# Side-chain swaps in a nanobody against a bacterial methyltransferase

The target is a bacterial methylated-DNA--protein-cysteine methyltransferase: MNYYQYQTVLGLLTICEENDAVIAINVGHYSENKGEKRESELIRRTYKQFVEYLDGKRKVFDLPLSLKGTDFQKQVWQALRDIPYGETRSYKQIAVAIGNPKAVRAVGMANNRNPLLIVVPCHRVIGTDGKMVGYAAGMDKKEFLLRLEGSLL

The starting binder is a nanobody: EVQLVESGGGVVQPGGSLRLSCAASGFTLPAKVMYWYRQAAGIERELIAYIVIMGLTWYVDSVKGRFTISRDNSENTMYLQMNSLRAEDTGLYYCARNKDPNSLVVPSDEDLLHWGQGTLVTVSS

Here is the predicted structure of the unmutated complex.
């Protein structure tokens, strides 16, 4: 496993890869150094796409991903990946999309455990009452991303 | 001719406050990101804060809670309010902005920034 860190407008970005796939993208404190601090080719490519996204020049990521979690979590994260740039969905809409319309709270929990910031676009999911659940970077960063994408004024 | 001009530096006792200003002129568009850096003697310049035109801010841990960055986009002016100043805050303070005004990238290459000339802050104990 390799990881590397970059300063961004969202804060300190950490990118982790393993077995030629991206496994984590986080912002903020990196409390555990697992693996080697090494800027691999995949990490550089991931960061390049992240830069293009922040500059408004990229709307879709093209990266090999390895999502680790329960079957339910993976269903949620895949449904998040289907949300187009510039659009949002409610937690209820995601629950319906995965065939489990009663699982709204569990969808919120899975959304909060998103391992791949932005690339799996959990920021595109909002509450029907405007409640934001579990965005690790905070509500100001979620608002920033939505404004960047043109889905919020 | 594009310019960034810092002002408001000076000598202050520990625990004191200063307010720095950065006036931008000669630019046709405000930059989406503006930055404060500082440089103590014999040390490389350190990014300490930035502000995005949409309101997002960031601070390095050593100044978080003590310094507040703000900007007035209508006046092309950025400010740094520095409270609870310490001896280790002594240095030259530079404002900067992206050469590409539409970029949201925090550059690792300082040649991608327009720089001011700096204003000296001295915190004497």
């Amino acid at each position: 496993m390799n990881y590397y860190q970059y300063q961004t407008v969202l804060g300190l970005l950490t990118i982790c890869e393993e077995n030629d796939a991206v496994i984590a993208i986080n912002v903020g404190h990196y409390s555990e150094n697992k693996g080697e601090k090494r800027e691999s080719e995949l990490i550089r490519r991931t960061y390049k796409q992240f830069v293009e996204y922040l500059d408004g020049k990229r709307k879709v990521f093209d990266l090999p991903l390895s999502l680790k979690g329960t079957d339910f979590q993976k269903q949620v994260w895949q449904a998040l990946r289907d949300i187009p740039y510039g659009e949002t969905r409610s937690y209820k809409q995601i629950a319906v999309a995965i065939g489990n319309p009663k699982a709204v709270r569990a969808v919120g929990m899975a959304n909060n455990r998103n391992p791949l910031l932005i690339v799996v676009p959990c920021h595109r999911v909002i509450g029907t009452d405007g409640k934001m659940v579990g965005y690790a970077a905070g509500m100001d960063k979620k608002e920033f991303l939505l404004r960047l994408e043109g889905s919020l004024l | 001719e594009v310019q960034l001009v810092e002002s408001g530096g000076g000598v202050v006792q520990p625990g004191g406050s200063l307010r720095l200003s950065c006036a931008a002129s000669g630019f046709t568009l405000p930059a989406k990101v503006m930055y404060w850096y500082r440089q103590a003697a014999g040390i490389e310049r350190e990014l300490i804060a930035y502000i995005v035109i949409m309101g997002l801010t960031w601070y390095v841990d050593s100044v978080k809670g003590r310094f507040t960055i703000s900007r007035d986009n209508s006046e092309n002016t950025m400010y740094l309010q520095m409270n609870s100043l310490r001896a280790e805050d002594t240095g030259l303070y530079y404002c900067a902005r992206n050469k590409d005004p539409n970029s949201l990238v925090v550059p690792s290459d300082e040649d991608l920034l327009h720089w001011g000339q700096g204003t000296l802050v001295t915190v004497s104990s």

Numbering runs sequentially along each chain, without an antibody scheme. The target site includes strand residue Gln7, loop residues Thr8 and Val9, and helical patches at Val51, Leu54 and Asp55 and at Asp140 and Phe144. The nanobody approaches through CDR2 and CDR3. All structures are computed, and binding effects are predicted from those models rather than measured.

## 1. Tyr50Trp

Problem: Would the CDR2 mutant Tyr50Trp be preferred over the starting design?

Solution: No, the start is predicted to bind better. Binder Tyr50 hydrogen-bonds to target Gln7 and the backbone of Thr8 and Val9, and rests against Val9. Tryptophan yields no reliable placement, so crowding by its larger ring is only a guess.

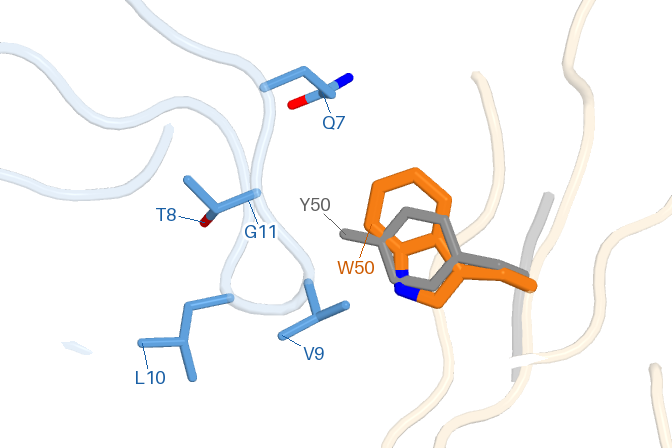
Tyr50Trp, with the old side chain gray, the new one orange and target residues Gln7 through Gly11 blue. These views use one predicted model apiece and draw its polar contacts as dashes; a bond that most other predictions lack is treated as absent in the text.

## 2. Tyr50Met

Problem: How does Tyr50Met rate as a modification?

Solution: Highly beneficial, by prediction. Methionine gives up tyrosine's hydrogen bonds and lies against target Gln7, Thr8 and Val9, while binder Trp58 gains contact with target Gly11. A flexible, nonpolar chain may fit this loop better than a ring. The swap is carried forward.

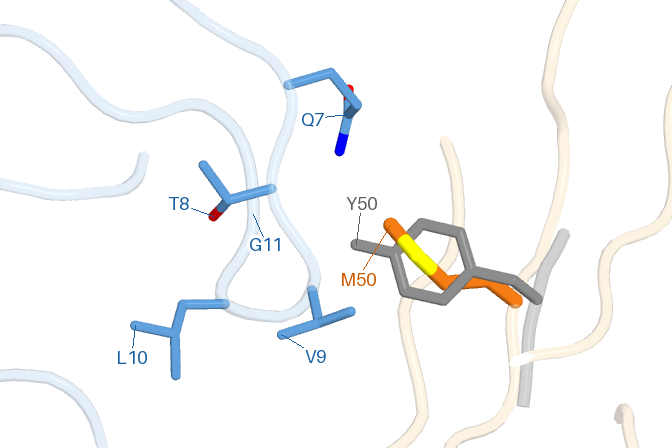
Tyr50Met beside target Gln7 through Gly11.

## 3. Val52Thr

Problem: After Val52Thr in CDR2, does the binder attach better than the best design so far?

Solution: No, it is expected to attach less well. Threonine keeps valine's contact with target Val9 and adds Phe144, but its hydroxyl may be poorly accommodated between these nonpolar neighbors.

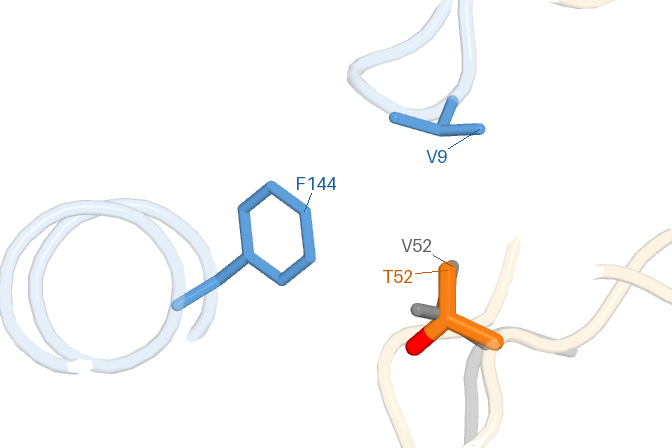
Val52Thr with target Val9 and Phe144.

## 4. Met54Phe

Problem: Is Met54Phe in CDR2 a good or bad idea for binding?

Solution: A good idea: predicted affinity rises. Methionine touches target Phe144, whereas phenylalanine also reaches Arg147 and Leu148. Its broad ring plausibly covers this helix better, although binder Met50 loses target Gln7 and binder Leu104 loses target Phe144. The best design so far becomes Tyr50Met + Met54Phe.

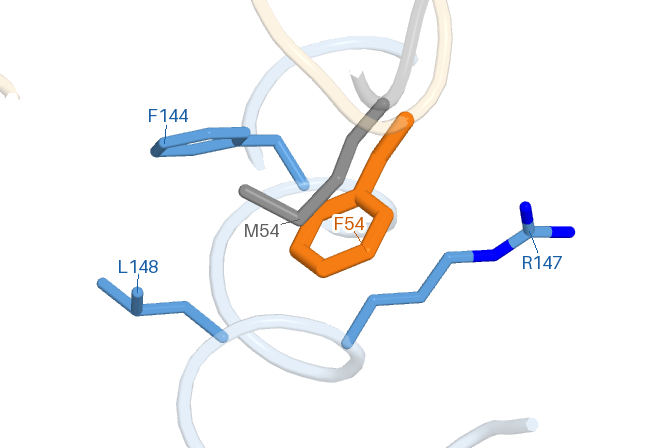
Met54Phe with target Phe144, Arg147 and Leu148.

## 5. Val52Met

Problem: Does Val52Met tend to improve or spoil binding?

Solution: It spoils predicted binding badly. Binder Val52 now touches both Val9 and Phe144 of the target, and so does methionine. Binder Leu104 also gains those partners. The contacts do not explain the drop, though the space may favor a compact side chain.

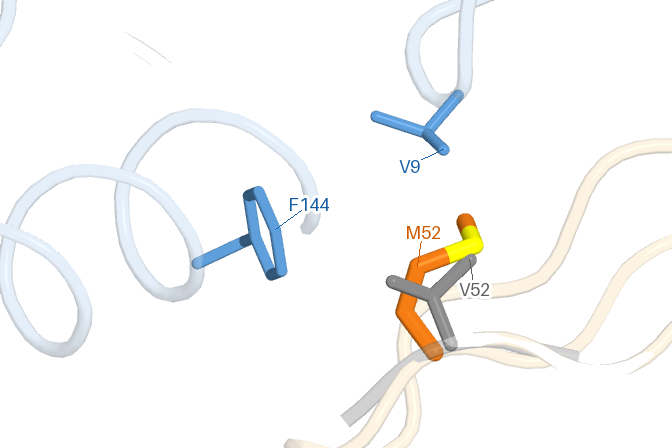
Val52Met with target Val9 and Phe144.

## 6. Val106Tyr

Problem: Does Val106Tyr in CDR3 compromise recognition?

Solution: Yes, modelled recognition suffers. Valine sits against target Gln7, Thr8 and Val9. Tyrosine loses Val9, although binder Val105 gains target Asp55. The ring may be too bulky to nestle against the loop.

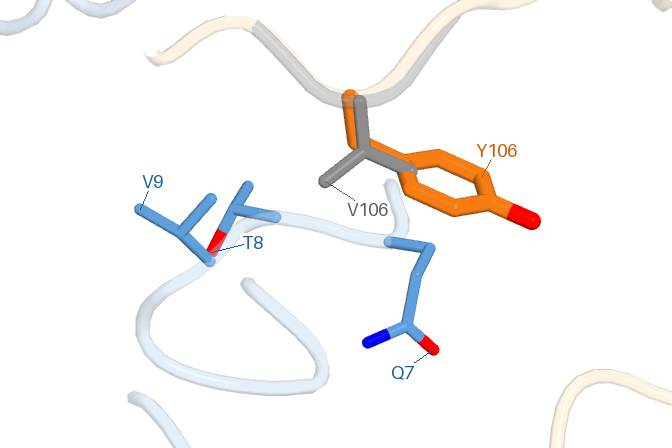
Val106Tyr with target Gln7, Thr8 and Val9.

## 7. Leu56Val

Problem: Would the CDR2 mutant Leu56Val be preferred over the best design so far?

Solution: No, it is predicted to bind far worse. Leucine spans target Asp140, Lys141 and Phe144, but valine keeps only Phe144, probably for lack of reach. Binder Trp58 also loses target Gly11.

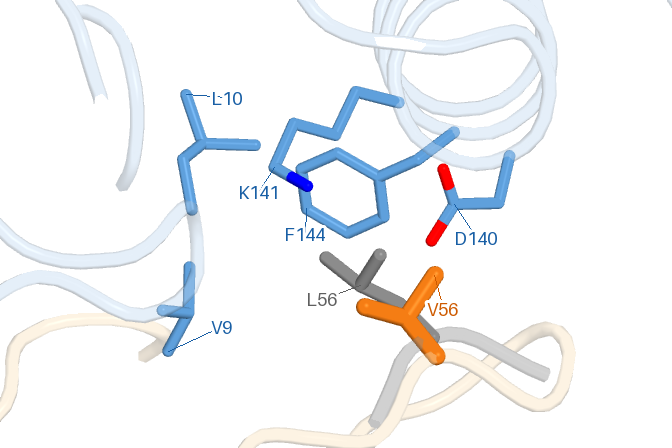
Leu56Val with target Asp140, Lys141 and Phe144.

## 8. Ile53Gly

Problem: How does Ile53Gly in CDR2 rate as a modification?

Solution: Very harmful, by prediction. Isoleucine only grazes target Phe144, and glycine makes no lasting contact, while binder Met50 regains target Gln7. These small changes hardly explain the loss; glycine may loosen the loop carrying the neighboring contact residues.

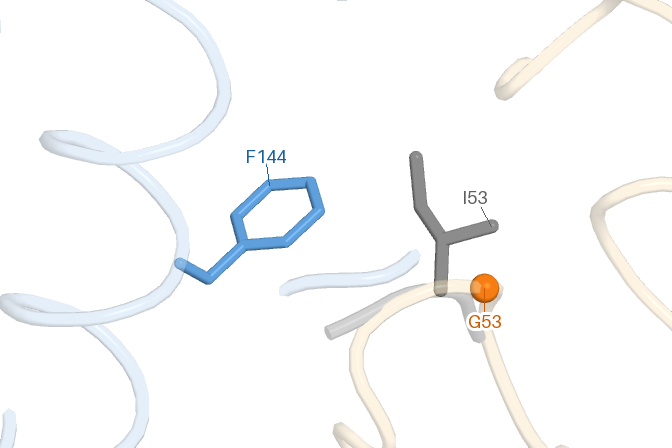
Ile53Gly with target Phe144.

## 9. Ile53Trp

Problem: After Ile53Trp, does the binder attach better?

Solution: No, it is expected to attach far less well. Tryptophan makes fuller contact with target Phe144, and binder Phe54 and Leu104 gain target Glu143 and Phe144, respectively. However, binder Leu56 loses target Lys141, and binder Trp58 loses target Gly11. Like glycine, tryptophan may disturb the shape of CDR2.

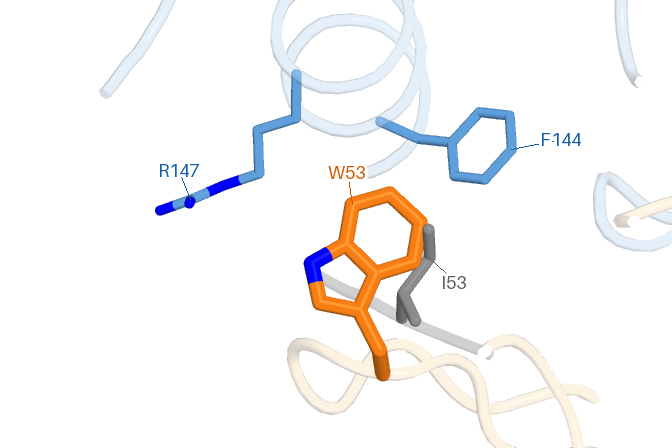
Ile53Trp with target Phe144 and Arg147.

## 10. Leu104Tyr

Problem: Is Leu104Tyr in CDR3 a good or bad idea?

Solution: A bad idea: predicted binding drops. Tyrosine retains leucine's contact with target Leu54 and its backbone hydrogen bond to Asp55, adding Phe144 and Leu148. Meanwhile, binder Leu56 loses target Lys141, so the extra bulk may shift nearby packing.

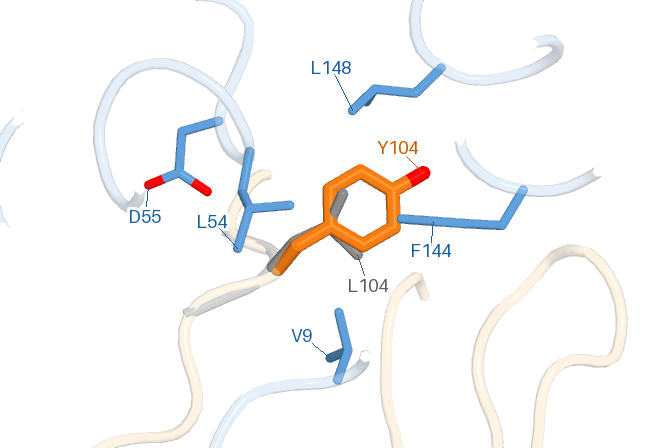
Leu104Tyr with target Leu54, Asp55, Phe144 and Leu148.

## 11. Leu56Ile

Problem: Does Leu56Ile tend to improve or spoil binding?

Solution: It tends to spoil computed binding. Isoleucine holds target Asp140 and Phe144 but, like valine, misses Lys141. Since it matches leucine in size, branching close to the backbone is a likely drawback.

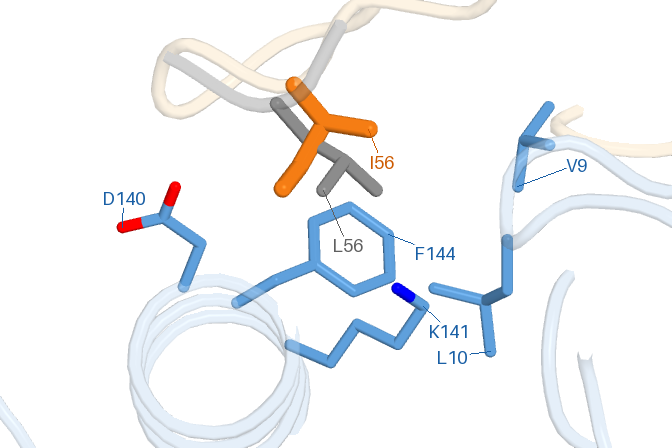
Leu56Ile with target Asp140, Lys141 and Phe144.

## 12. Ser103Arg

Problem: Does Ser103Arg in CDR3 compromise recognition?

Solution: No, predicted recognition is about the same. Serine's hydrogen bond to target Asp55 gives way to packing and a salt bridge. The cost of desolvating and ordering arginine may cancel that attraction. Serine stays.

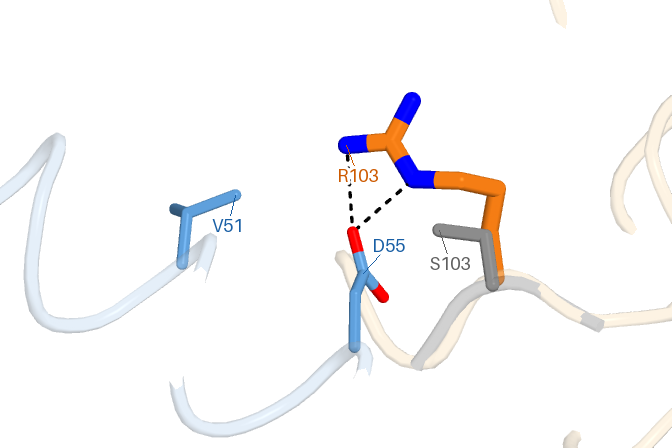
Ser103Arg with target Val51 and Asp55.

## 13. Met50Tyr

Problem: Would the reversion Met50Tyr be preferred over the best design so far?

Solution: No, the methionine design is predicted to bind far better. Tyrosine keeps contact with target Val9, leans on Gln7, and hydrogen-bonds to Gln7 and the Thr8 backbone. Binder Leu56 gains target Leu10, but binder framework residue Leu47 loses target Gln7, and binder Ser103 loses its bond to target Asp55. The ring may satisfy local partners at the expense of overall fit.

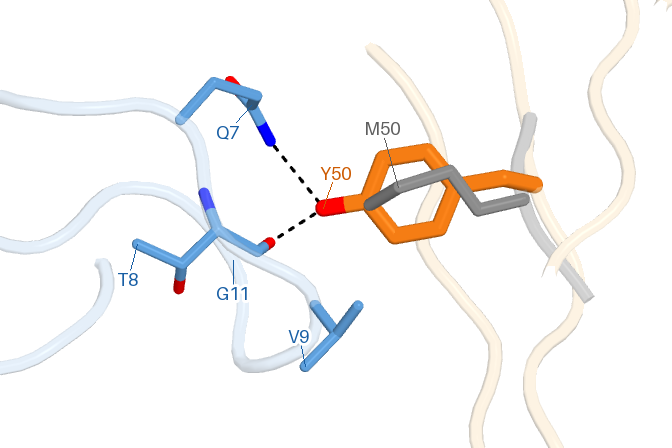
Met50Tyr with target Gln7, Thr8, Val9 and Gly11.

## 14. Phe54Asp

Problem: How does Phe54Asp rate as a modification?

Solution: Harmful, by prediction. Aspartate merely brushes target Phe144 and Arg147 and loses Leu148, suggesting that a short, charged group cannot replace the ring's coverage. Binder Val52 loses target Phe144, although binder Leu104 regains it and binder Met50 regains target Gln7.

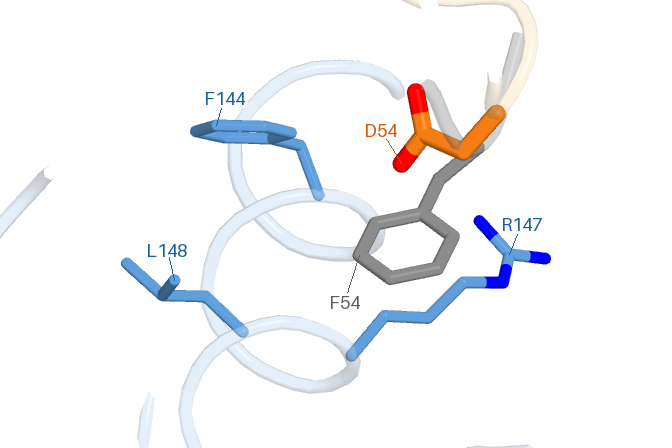
Phe54Asp with target Phe144, Arg147 and Leu148.

## 15. Leu56Trp

Problem: After Leu56Trp, does the binder attach better?

Solution: No, modelled attachment is much weaker. Tryptophan keeps target Asp140 and Lys141, adds Leu10 and hydrogen-bonds to the Val9 backbone, but gives up Phe144. The new loop contacts apparently cannot make up for leucine's fit against the helix.

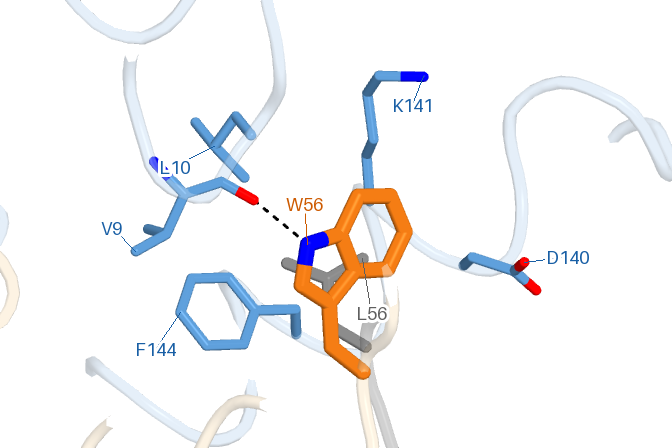
Leu56Trp with target Val9, Leu10, Asp140, Lys141 and Phe144.

## 16. Phe54Ile

Problem: Is Phe54Ile a good or bad idea?

Solution: A bad idea: predicted binding falls sharply. Phenylalanine covers target Phe144, Arg147 and Leu148, while the mutant has no dependable structure for comparing contacts. Nonpolar character alone seems insufficient here.

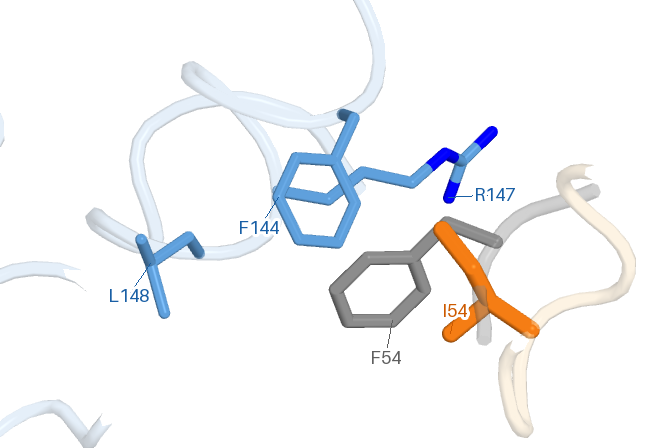
Phe54Ile with target Phe144, Arg147 and Leu148.

## 17. Ser103Asn

Problem: Does Ser103Asn tend to improve or spoil binding?

Solution: It tends to spoil predicted binding. Asparagine only skims target Asp55, losing serine's hydrogen bond without supplying arginine's salt bridge. A well-placed polar partner for that carboxylate appears to matter.

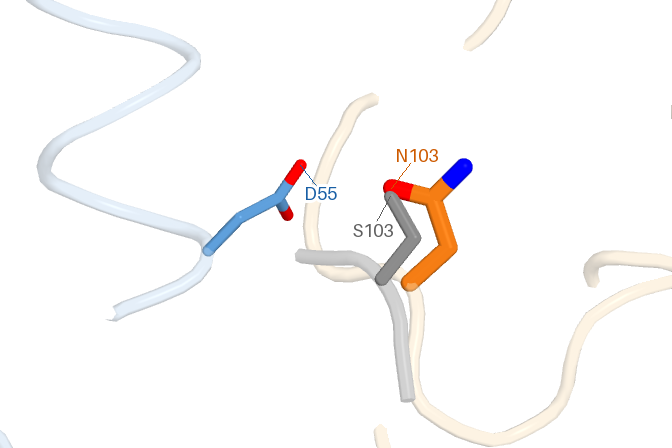
Ser103Asn with target Asp55.

## 18. Val105Ile

Problem: Does Val105Ile in CDR3 compromise recognition?

Solution: No, computed recognition holds roughly steady. Isoleucine keeps valine's contact with target Val51 and adds Leu54 and Asp55. There seems to be room for the extra carbon but little reward, and valine stays.

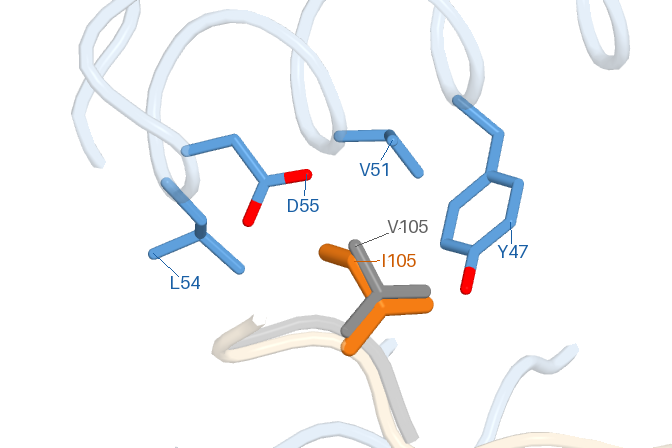
Val105Ile with target Tyr47, Val51, Leu54 and Asp55.

## What this target wants

The best design overall is Tyr50Met + Met54Phe, with a confidently modelled interface and far better predicted binding than the start: EVQLVESGGGVVQPGGSLRLSCAASGFTLPAKVMYWYRQAAGIERELIAMIVIFGLTWYVDSVKGRFTISRDNSENTMYLQMNSLRAEDTGLYYCARNKDPNSLVVPSDEDLLHWGQGTLVTVSS

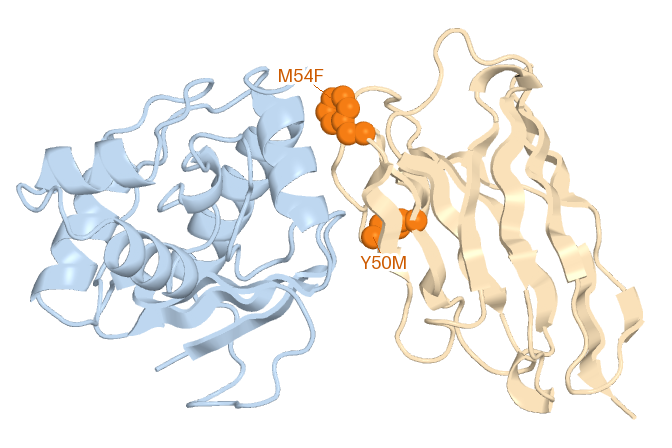
The final complex, with the target pale blue, the binder pale orange and the Tyr50Met + Met54Phe side chains as orange spheres.

The predictions favor closely fitted, mostly nonpolar packing around target Val9 and Phe144. Along the target's strand and loop, the binder does best with flexible Met50 and compact Val106, accompanied by Val33, Leu47 and Trp58, whose replacements are untested. Small, nonpolar binder Val52 bridges target Val9 and Phe144. Against the target helix from Asp140 to Leu148, the favored binder residues are aromatic Phe54 and Leu56, with Ile53 probably supporting their loop.

Near target Val51, Leu54 and Asp55, the predictions favor a hydrogen-bond or salt-bridge partner at binder position 103 (serine or arginine), leucine at 104, and valine or isoleucine at 105.

In the binder, they disfavor large rings at 50, 53, 56, 104 and 106, glycine at 53, threonine or methionine at 52, aspartate at 54, branching near the backbone at 54 or 56, and asparagine at 103. Extra contacts or hydrogen bonds alone do not ensure better predicted binding, so judge each swap by the whole interface.